Designing an antibody Fv against Cas1

The starting design is an antibody Fv set against the CRISPR-associated endonuclease Cas1 from Bacillota, or possibly one domain of it. All structures and binding changes described here come from computation, and none is an experimental observation.

Target sequence: MRKLLNTLYVTMPDAYLARDGENILIKTENEIRFRIPVHNLEGIVCFGFAGASPGLMHLCCERGVALSIRDRFTIICN

Starting design: VH: QVQLVQSGAEVKKPGASVKVSCKASGYTFTDNYLHWVRQAPGQRLEWMGWIFLGSGLKKYSQKFQGRVTITRDTSASTAYMELSSLRSEDTAVYYCAGFFVDGGTRTLKDYWGQGTLVTVSS VL: DIQMTQSPSTLSASVGDRVTITCRASQSVDYDLAWYQQKPGKAPKLLIYDATYLQSGVPSRFSGSGSGTEFTLTISSLQPDDFATYYCQQHYLGRPTFGQGTKVEIK

Numbering runs sequentially along each chain. The heavy chain lies against target Phe49 and Ala50 and a stretch from Ile69 to Asn78, while its CDR-H3 covers the helix that begins at Pro54. The light chain meets the start of that helix and a strand surface bearing Tyr16, Arg19, Lys27 and Arg33. Below, binder residues are labelled heavy-chain or light-chain, and the residues they touch are the target's. Each variant is built on the best design so far and compared with it.

Variant 1. Heavy-chain Asp102, in CDR-H3, makes no steady contact with the target. Does D102E help or hurt? Result: Neither, in the prediction, and the starting design stays. The longer glutamate only grazes Cys77, so the charge probably still has no useful partner.

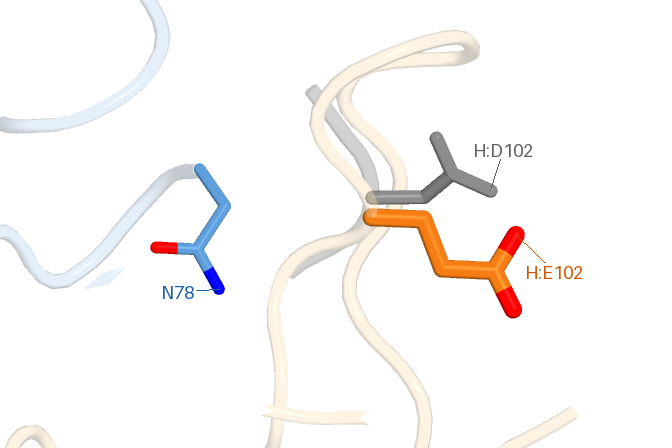
Heavy-chain D102E near target Asn78, with the old side chain gray, the new one orange and target residues blue. Here and below, any dashes link polar atoms that lie close in one sampled model; a bond that most other predictions lack is treated as absent in the text.

Variant 2. Light-chain Leu93, in CDR-L3, packs against Tyr16, Lys27, Thr28 and Glu29. How does L93Q alter the interaction with the target? Result: The predicted interaction is greatly diminished, and the mutation is dropped. The variant cannot be placed on the target with confidence. Although these neighbours are polar, their ring and side-chain carbons probably offer a nonpolar surface that suits leucine better than an amide.

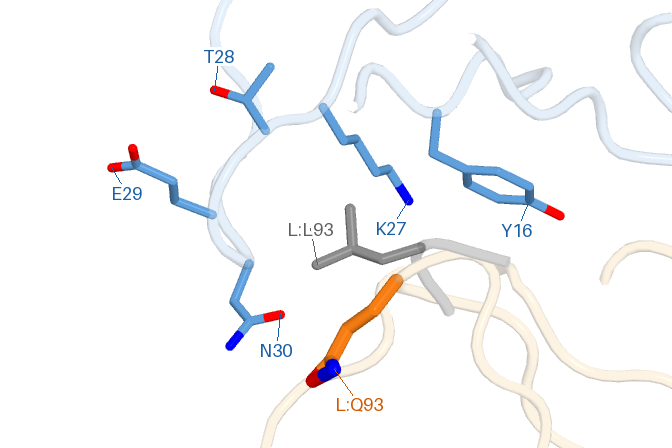
Light-chain L93Q with target Tyr16, Lys27, Thr28, Glu29 and Asn30.

Variant 3. Heavy-chain Asp31, in CDR-H1, only brushes Thr74, Ile75 and Asn78, while heavy-chain Phe52, in CDR-H2, rests on Ile69, Phe73 and Ile75. Is D31F/F52H worth pursuing for binding? Result: Yes, it is predicted to bind better, and both mutations are carried forward. Heavy-chain Phe31 packs against Thr74, Cys77 and Asn78, heavy-chain His52 keeps Ile69 and Phe73, and heavy-chain Tyr33 picks up Ile75. Trading a loosely held charge for a ring that covers uncharged surface is a plausible gain, but neither mutation can be credited alone.

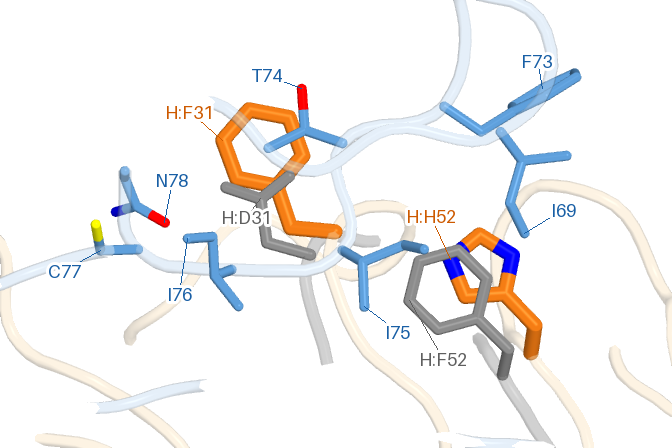
Heavy-chain D31F/F52H with target Ile69 and Phe73 through Asn78.

Variant 4. Heavy-chain Tyr33, in CDR-H1, lies against Phe49 and Ile75 and hydrogen-bonds to the backbone of Ala52. After Y33V, how well does this binder bind? Result: The prediction is better than before, and this becomes the best design so far. Valine scarcely reaches Phe49, and light-chain His91 gains packing on Pro54. The contacts do not readily explain the gain; perhaps removing a bulky ring lets the surrounding surfaces settle together.

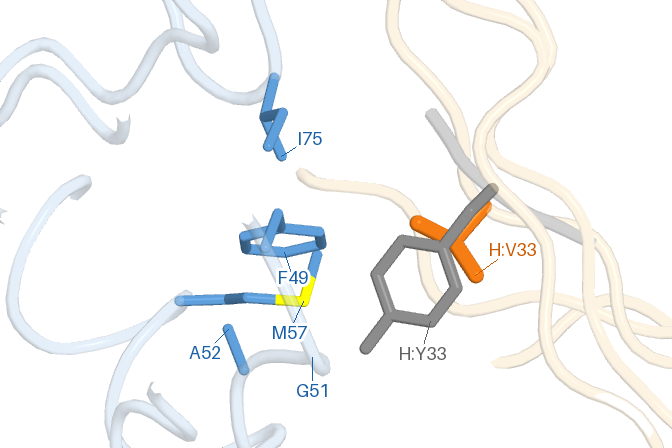
Heavy-chain Y33V with target Phe49, Gly51, Ala52, Met57 and Ile75.

Variant 5. Light-chain Tyr53, in CDR-L2, both packs against Arg19 and hydrogen-bonds to it. Does the Y53D variant lose affinity? Result: Yes, much of the predicted affinity is lost, and tyrosine stays. Aspartate holds no steady contact, and light-chain Asp50 loses its hydrogen bond to Ser53. An acid near an arginine sounds attractive, but this one is probably too short to pair with it and offers no ring for it to lie on.

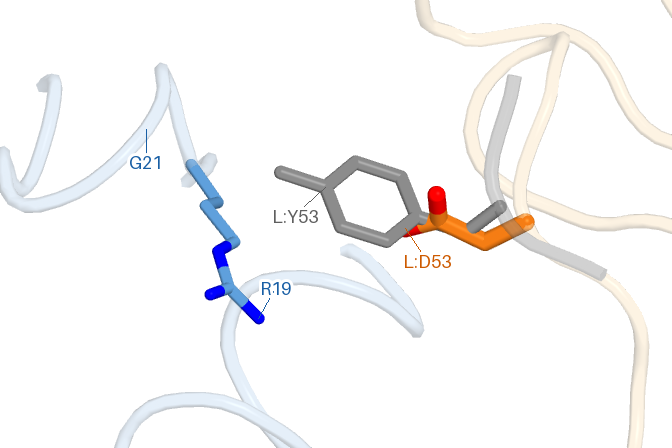
Light-chain Y53D with target Arg19 and Gly21.

Variant 6. Heavy-chain Ser55, in CDR-H2, sits against Phe73, and heavy-chain Leu108, in CDR-H3, against Pro54 and His58. Does S55R/L108M help or hurt? Result: It hurts predicted binding badly, and neither mutation is kept. The arginine touches Ile69 instead of Phe73, and the methionine retains only Pro54. A long cation may fit poorly on a hydrophobic patch flanked by target Arg70 and Arg72, though the weaker helix packing could also be responsible.

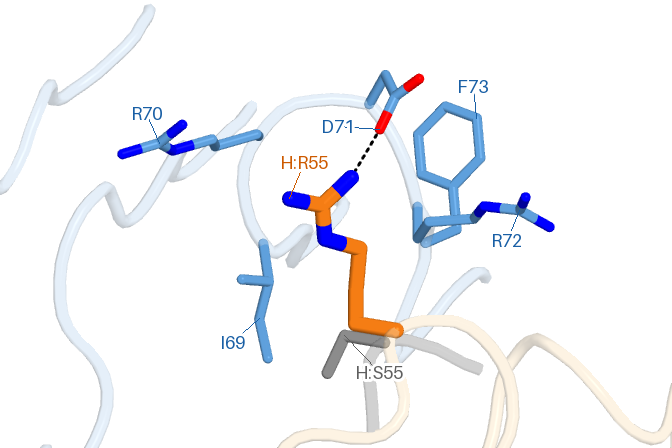
Heavy-chain S55R with target Ile69, Arg70, Asp71, Arg72 and Phe73.

Variant 7. Light-chain Leu93 now rests on Lys27, Thr28 and Glu29. How does L93F alter the interaction? Result: It is sharply diminished in the model, so leucine remains. Phenylalanine packs on Asn30 instead. Heavy-chain Val101 gains Cys77 and the light-chain Tyr92 backbone bonds to Lys27, but light-chain Asp30 loses its salt bridges to Lys27 and Arg33, and light-chain Asp50 its bond to Ser53. Hydrophobicity alone seems insufficient: the ring probably fails to fit and disturbs the neighbouring polar contacts.

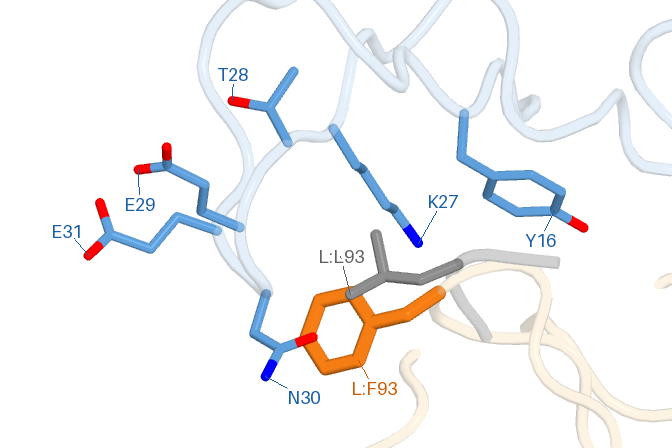
Light-chain L93F with target Tyr16 and Lys27 through Glu31.

Variant 8. Heavy-chain Trp50, in CDR-H2, covers Phe49 and Ala50. Is W50N worth pursuing for binding? Result: No, it is predicted to bind far worse and is set aside. No reliable arrangement of the complex emerges. A small polar amide presumably cannot replace the broad indole face on this nonpolar target loop.

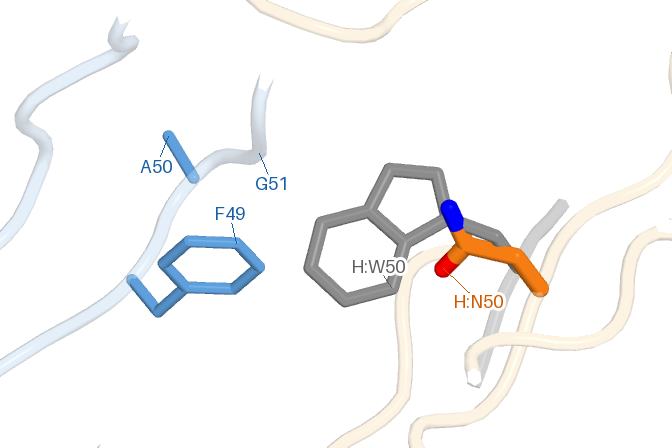
Heavy-chain W50N with target Phe49, Ala50 and Gly51.

Variant 9. Heavy-chain His52 currently packs against Ile69, Phe73 and Ile75. After H52M, how well does this binder bind? Result: Less well, by prediction, so histidine stays. Methionine touches Phe49 and Ile69 but leaves Phe73 and Ile75. Light-chain Leu93 gains Tyr16, while heavy-chain Phe31 loses Thr74 and heavy-chain Trp50 loses Phe49. Both phenylalanine and histidine reach Phe73 from here, which suggests that a flat ring fits better than a flexible chain.

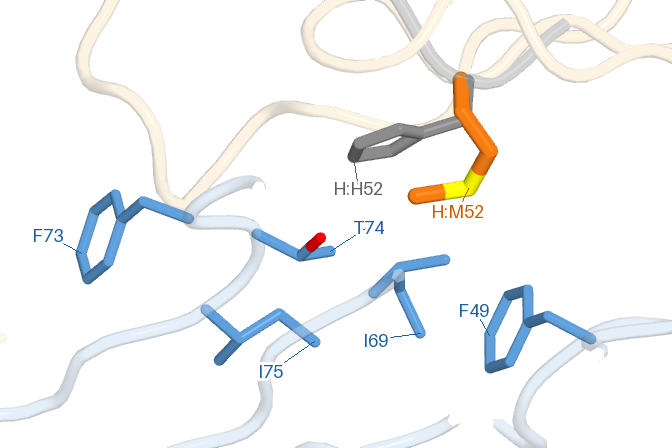
Heavy-chain H52M with target Phe49, Ile69, Phe73, Thr74 and Ile75.

Variant 10. Heavy-chain Val101, in CDR-H3, touches Met57 and Cys61 on the target helix. Does the V101W variant lose affinity? Result: No, it gains predicted affinity and becomes the best design so far. Tryptophan spreads across His58, Cys61, Glu62 and Cys77. Heavy-chain Leu108 also gains packing on Ile76, and heavy-chain Phe31 forms a backbone-to-backbone hydrogen bond with that residue. The large ring probably fills space between the helix and the terminal loop, helping to hold the loop against the binder.

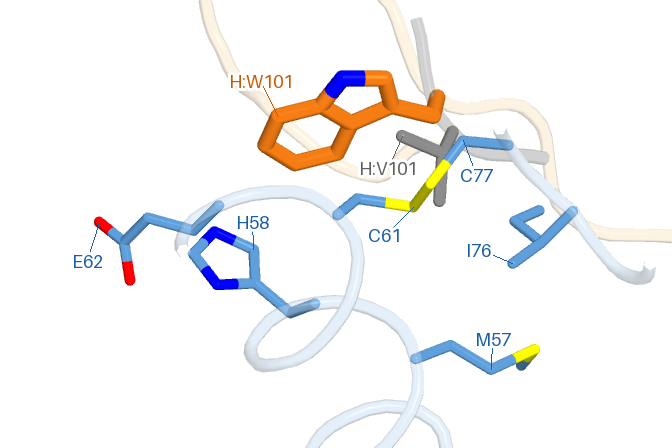
Heavy-chain V101W with target Met57, His58, Cys61, Glu62, Ile76 and Cys77.

Variant 11. Heavy-chain Asn32, in CDR-H1, has no lasting target contact, and heavy-chain Leu57, in CDR-H2, packs against Phe49. Does N32S/L57T help or hurt? Result: It hurts in the model, and both are discarded. The serine just brushes Ile75, and the threonine only skims Phe49 and Ile69. Heavy-chain Lys59 gains packing on Ala50, but heavy-chain Phe31 loses it on Ile76. Thinner hydrophobic cover over Phe49 is a possible cause, although the two mutations cannot be separated.

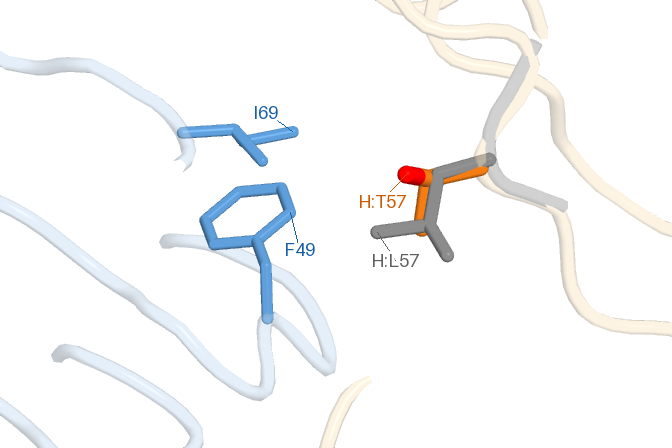
Heavy-chain L57T with target Phe49 and Ile69.

Variant 12. Heavy-chain Gly104, in CDR-H3, makes no steady contact with the target. How does G104Y alter the interaction? Result: It leaves the predicted interaction about the same, and glycine is retained. Tyrosine finds no partner either. Added aromatic surface seems to be of little use when the target is out of reach.

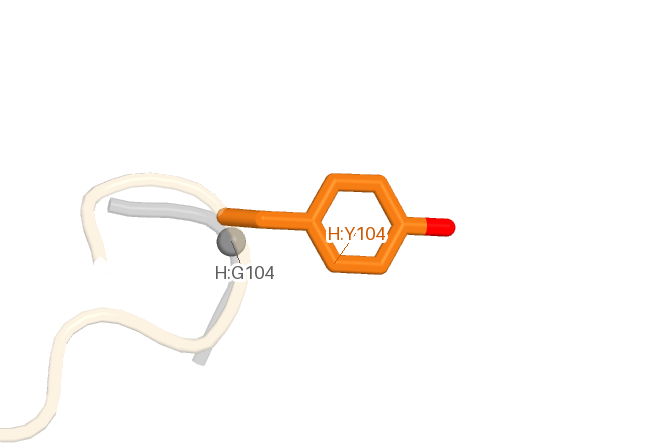
Heavy-chain G104Y, with no target residue near enough to be drawn.

Variant 13. Heavy-chain Ser55 lies against Phe73, and light-chain Tyr53 against Arg19. Is heavy-chain S55K/light-chain Y53H worth pursuing for binding? Result: No, its predicted binding is much weaker, and it is not kept. The model finds no dependable placement on the target. Lysine again brings a long cation toward Phe73, while histidine offers Arg19 a smaller ring. Either could be costly, and both positions also feature in earlier large losses.

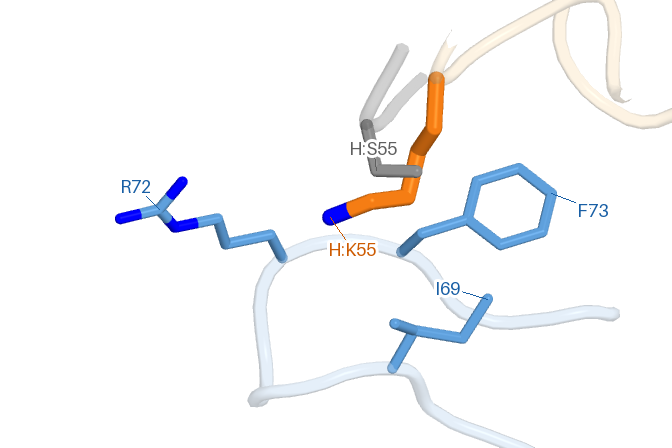
Heavy-chain S55K with target Ile69, Arg72 and Phe73.

Variant 14. In CDR-H3, heavy-chain Trp101 packs against His58, Cys61, Glu62 and Cys77, and heavy-chain Arg106 hydrogen-bonds to the Glu62 backbone. After W101S/R106K, how well does this binder bind? Result: It is expected to bind less well, so both residues stay as they are. The serine keeps only Cys77, and the lysine moves to Asn78. Heavy-chain Phe31 gives up its packing and backbone bond with Ile76 for Phe49, Met57 and Leu67, and heavy-chain His52 loses Phe73. This fits the idea that the large ring organizes the region, though losing the arginine may contribute.

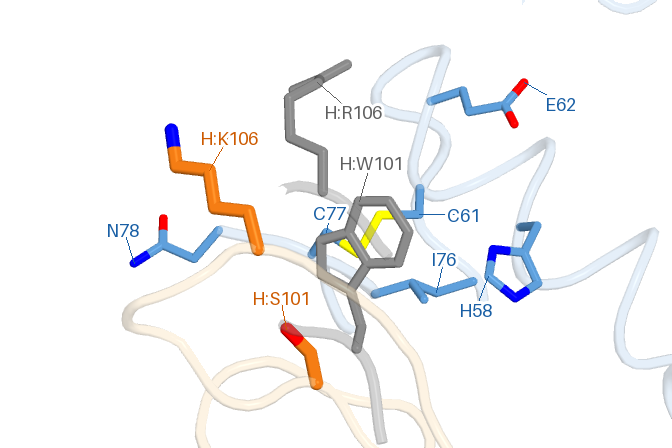
Heavy-chain W101S/R106K with target His58, Cys61, Glu62, Ile76, Cys77 and Asn78.

Variant 15. Light-chain Leu93 sits against Tyr16, Lys27, Thr28 and Glu29. Does the L93D variant lose affinity? Result: Yes, the predicted loss is large, and leucine stays. The complex has no trustworthy pose. Aspartate removes nonpolar surface and may put a negative charge close to Glu29. Together with glutamine and phenylalanine, it suggests that this site selects for both aliphatic character and shape.

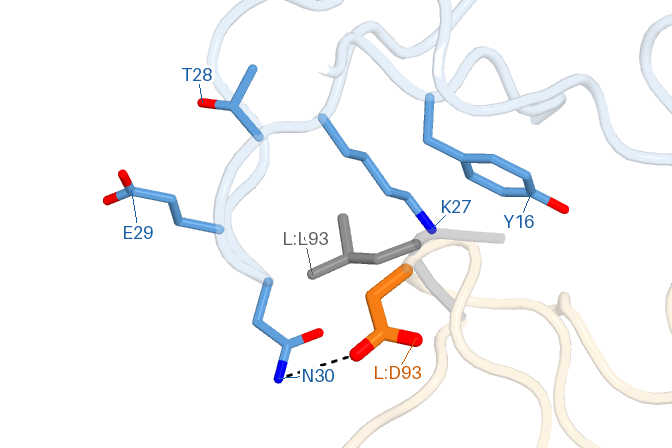
Light-chain L93D with target Tyr16, Lys27, Thr28, Glu29 and Asn30.

Variant 16. Heavy-chain Leu108 packs against Pro54, His58 and Ile76. Does L108W help or hurt? Result: Neither, as computed, and leucine is kept. The pose shifts, with tryptophan on Met57 and His58. Heavy-chain Leu57 gains Arg70, heavy-chain Phe99 gains His58, and light-chain Tyr49 hydrogen-bonds to His58. Meanwhile heavy-chain Phe31 loses its hold on Ile76, and heavy-chain His52 loses Phe73. The gains and losses appear to cancel.

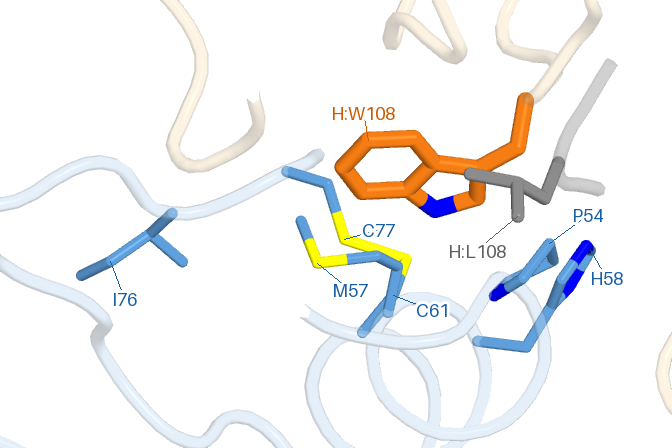
Heavy-chain L108W with target Pro54, Met57, His58, Cys61, Ile76 and Cys77.

Variant 17. Light-chain Asp32, in CDR-L1, forms a salt bridge with Lys27. How does D32N alter the interaction? Result: The modelled interaction is severely diminished, and aspartate stays. The variant's position on the target becomes uncertain. Asparagine has nearly the same size and shape, so the missing negative charge is the likely cause.

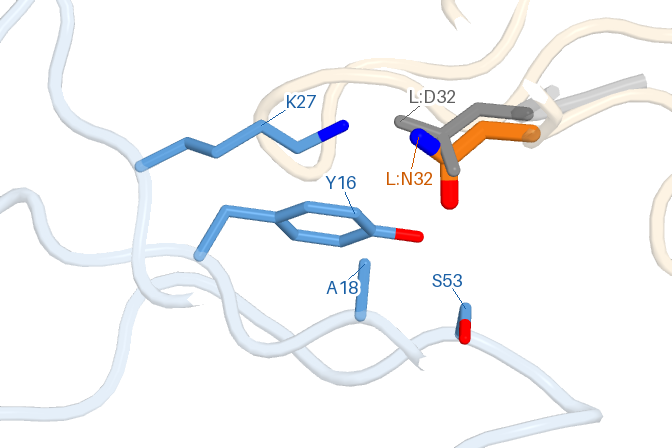
Light-chain D32N, laid onto the earlier design's pose, with target Tyr16, Ala18, Lys27 and Ser53.

Variant 18. Light-chain Tyr49, a framework residue, lies against Pro54 and Gly55 at the start of the target helix. Is Y49E worth pursuing for binding? Result: No, it is predicted to bind far worse and is dropped. No convincing pose is found. Proline and glycine offer a compact surface that a flat ring can cover, whereas glutamate probably loses that packing and brings a poorly compensated charge.

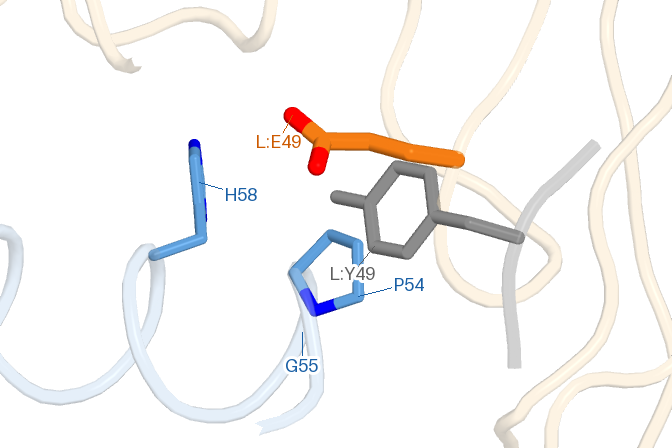
Light-chain Y49E with target Pro54, Gly55 and His58.

The best design overall is variant 10, which carries heavy-chain D31F/Y33V/F52H/V101W and the original light chain. It is predicted to bind far better than the starting design, with a confidently modelled interface in which heavy-chain His52 also hydrogen-bonds to the Thr74 backbone.

Final design: VH: QVQLVQSGAEVKKPGASVKVSCKASGYTFTFNVLHWVRQAPGQRLEWMGWIHLGSGLKKYSQKFQGRVTITRDTSASTAYMELSSLRSEDTAVYYCAGFFWDGGTRTLKDYWGQGTLVTVSS VL: DIQMTQSPSTLSASVGDRVTITCRASQSVDYDLAWYQQKPGKAPKLLIYDATYLQSGVPSRFSGSGSGTEFTLTISSLQPDDFATYYCQQHYLGRPTFGQGTKVEIK

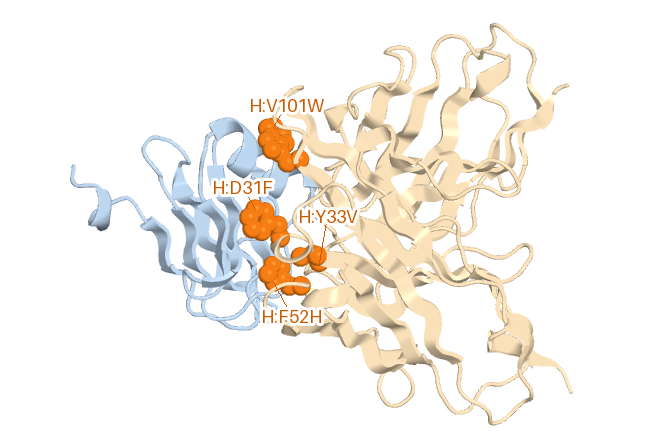
The whole final complex, with the target pale blue, the binder pale orange and the side chains that differ from the start as orange spheres.

What does this target want from a binder? On the heavy chain, the predictions favor rings that reach uncharged surface: tryptophan at 50 over target Phe49 and Ala50, and tryptophan at 101 between the helix and the terminal loop. They also favor phenylalanine at 31 with histidine at 52, introduced as a pair, along target Ile69 and Phe73 to Asn78. Heavy-chain position 33 does better with valine than tyrosine. Keeping heavy-chain Ser55, Leu57 and Arg106 looks prudent, though each is changed only alongside another mutation.

On the light chain, the predictions favor what is already there: a negative charge at 32 for target Lys27, tyrosine at 49 for Pro54 and Gly55, tyrosine at 53 for Arg19, and leucine at 93 for the surface around Tyr16 and Lys27. They argue against replacing these tyrosines with acids, neutralizing that salt bridge, or making light-chain position 93 polar or bulky, and more tentatively against long cations at heavy-chain position 55. Larger side chains at heavy-chain positions 102 and 104, which hardly reach the target, bring no predicted gain, and tryptophan at heavy-chain 108 merely trades one set of contacts for another.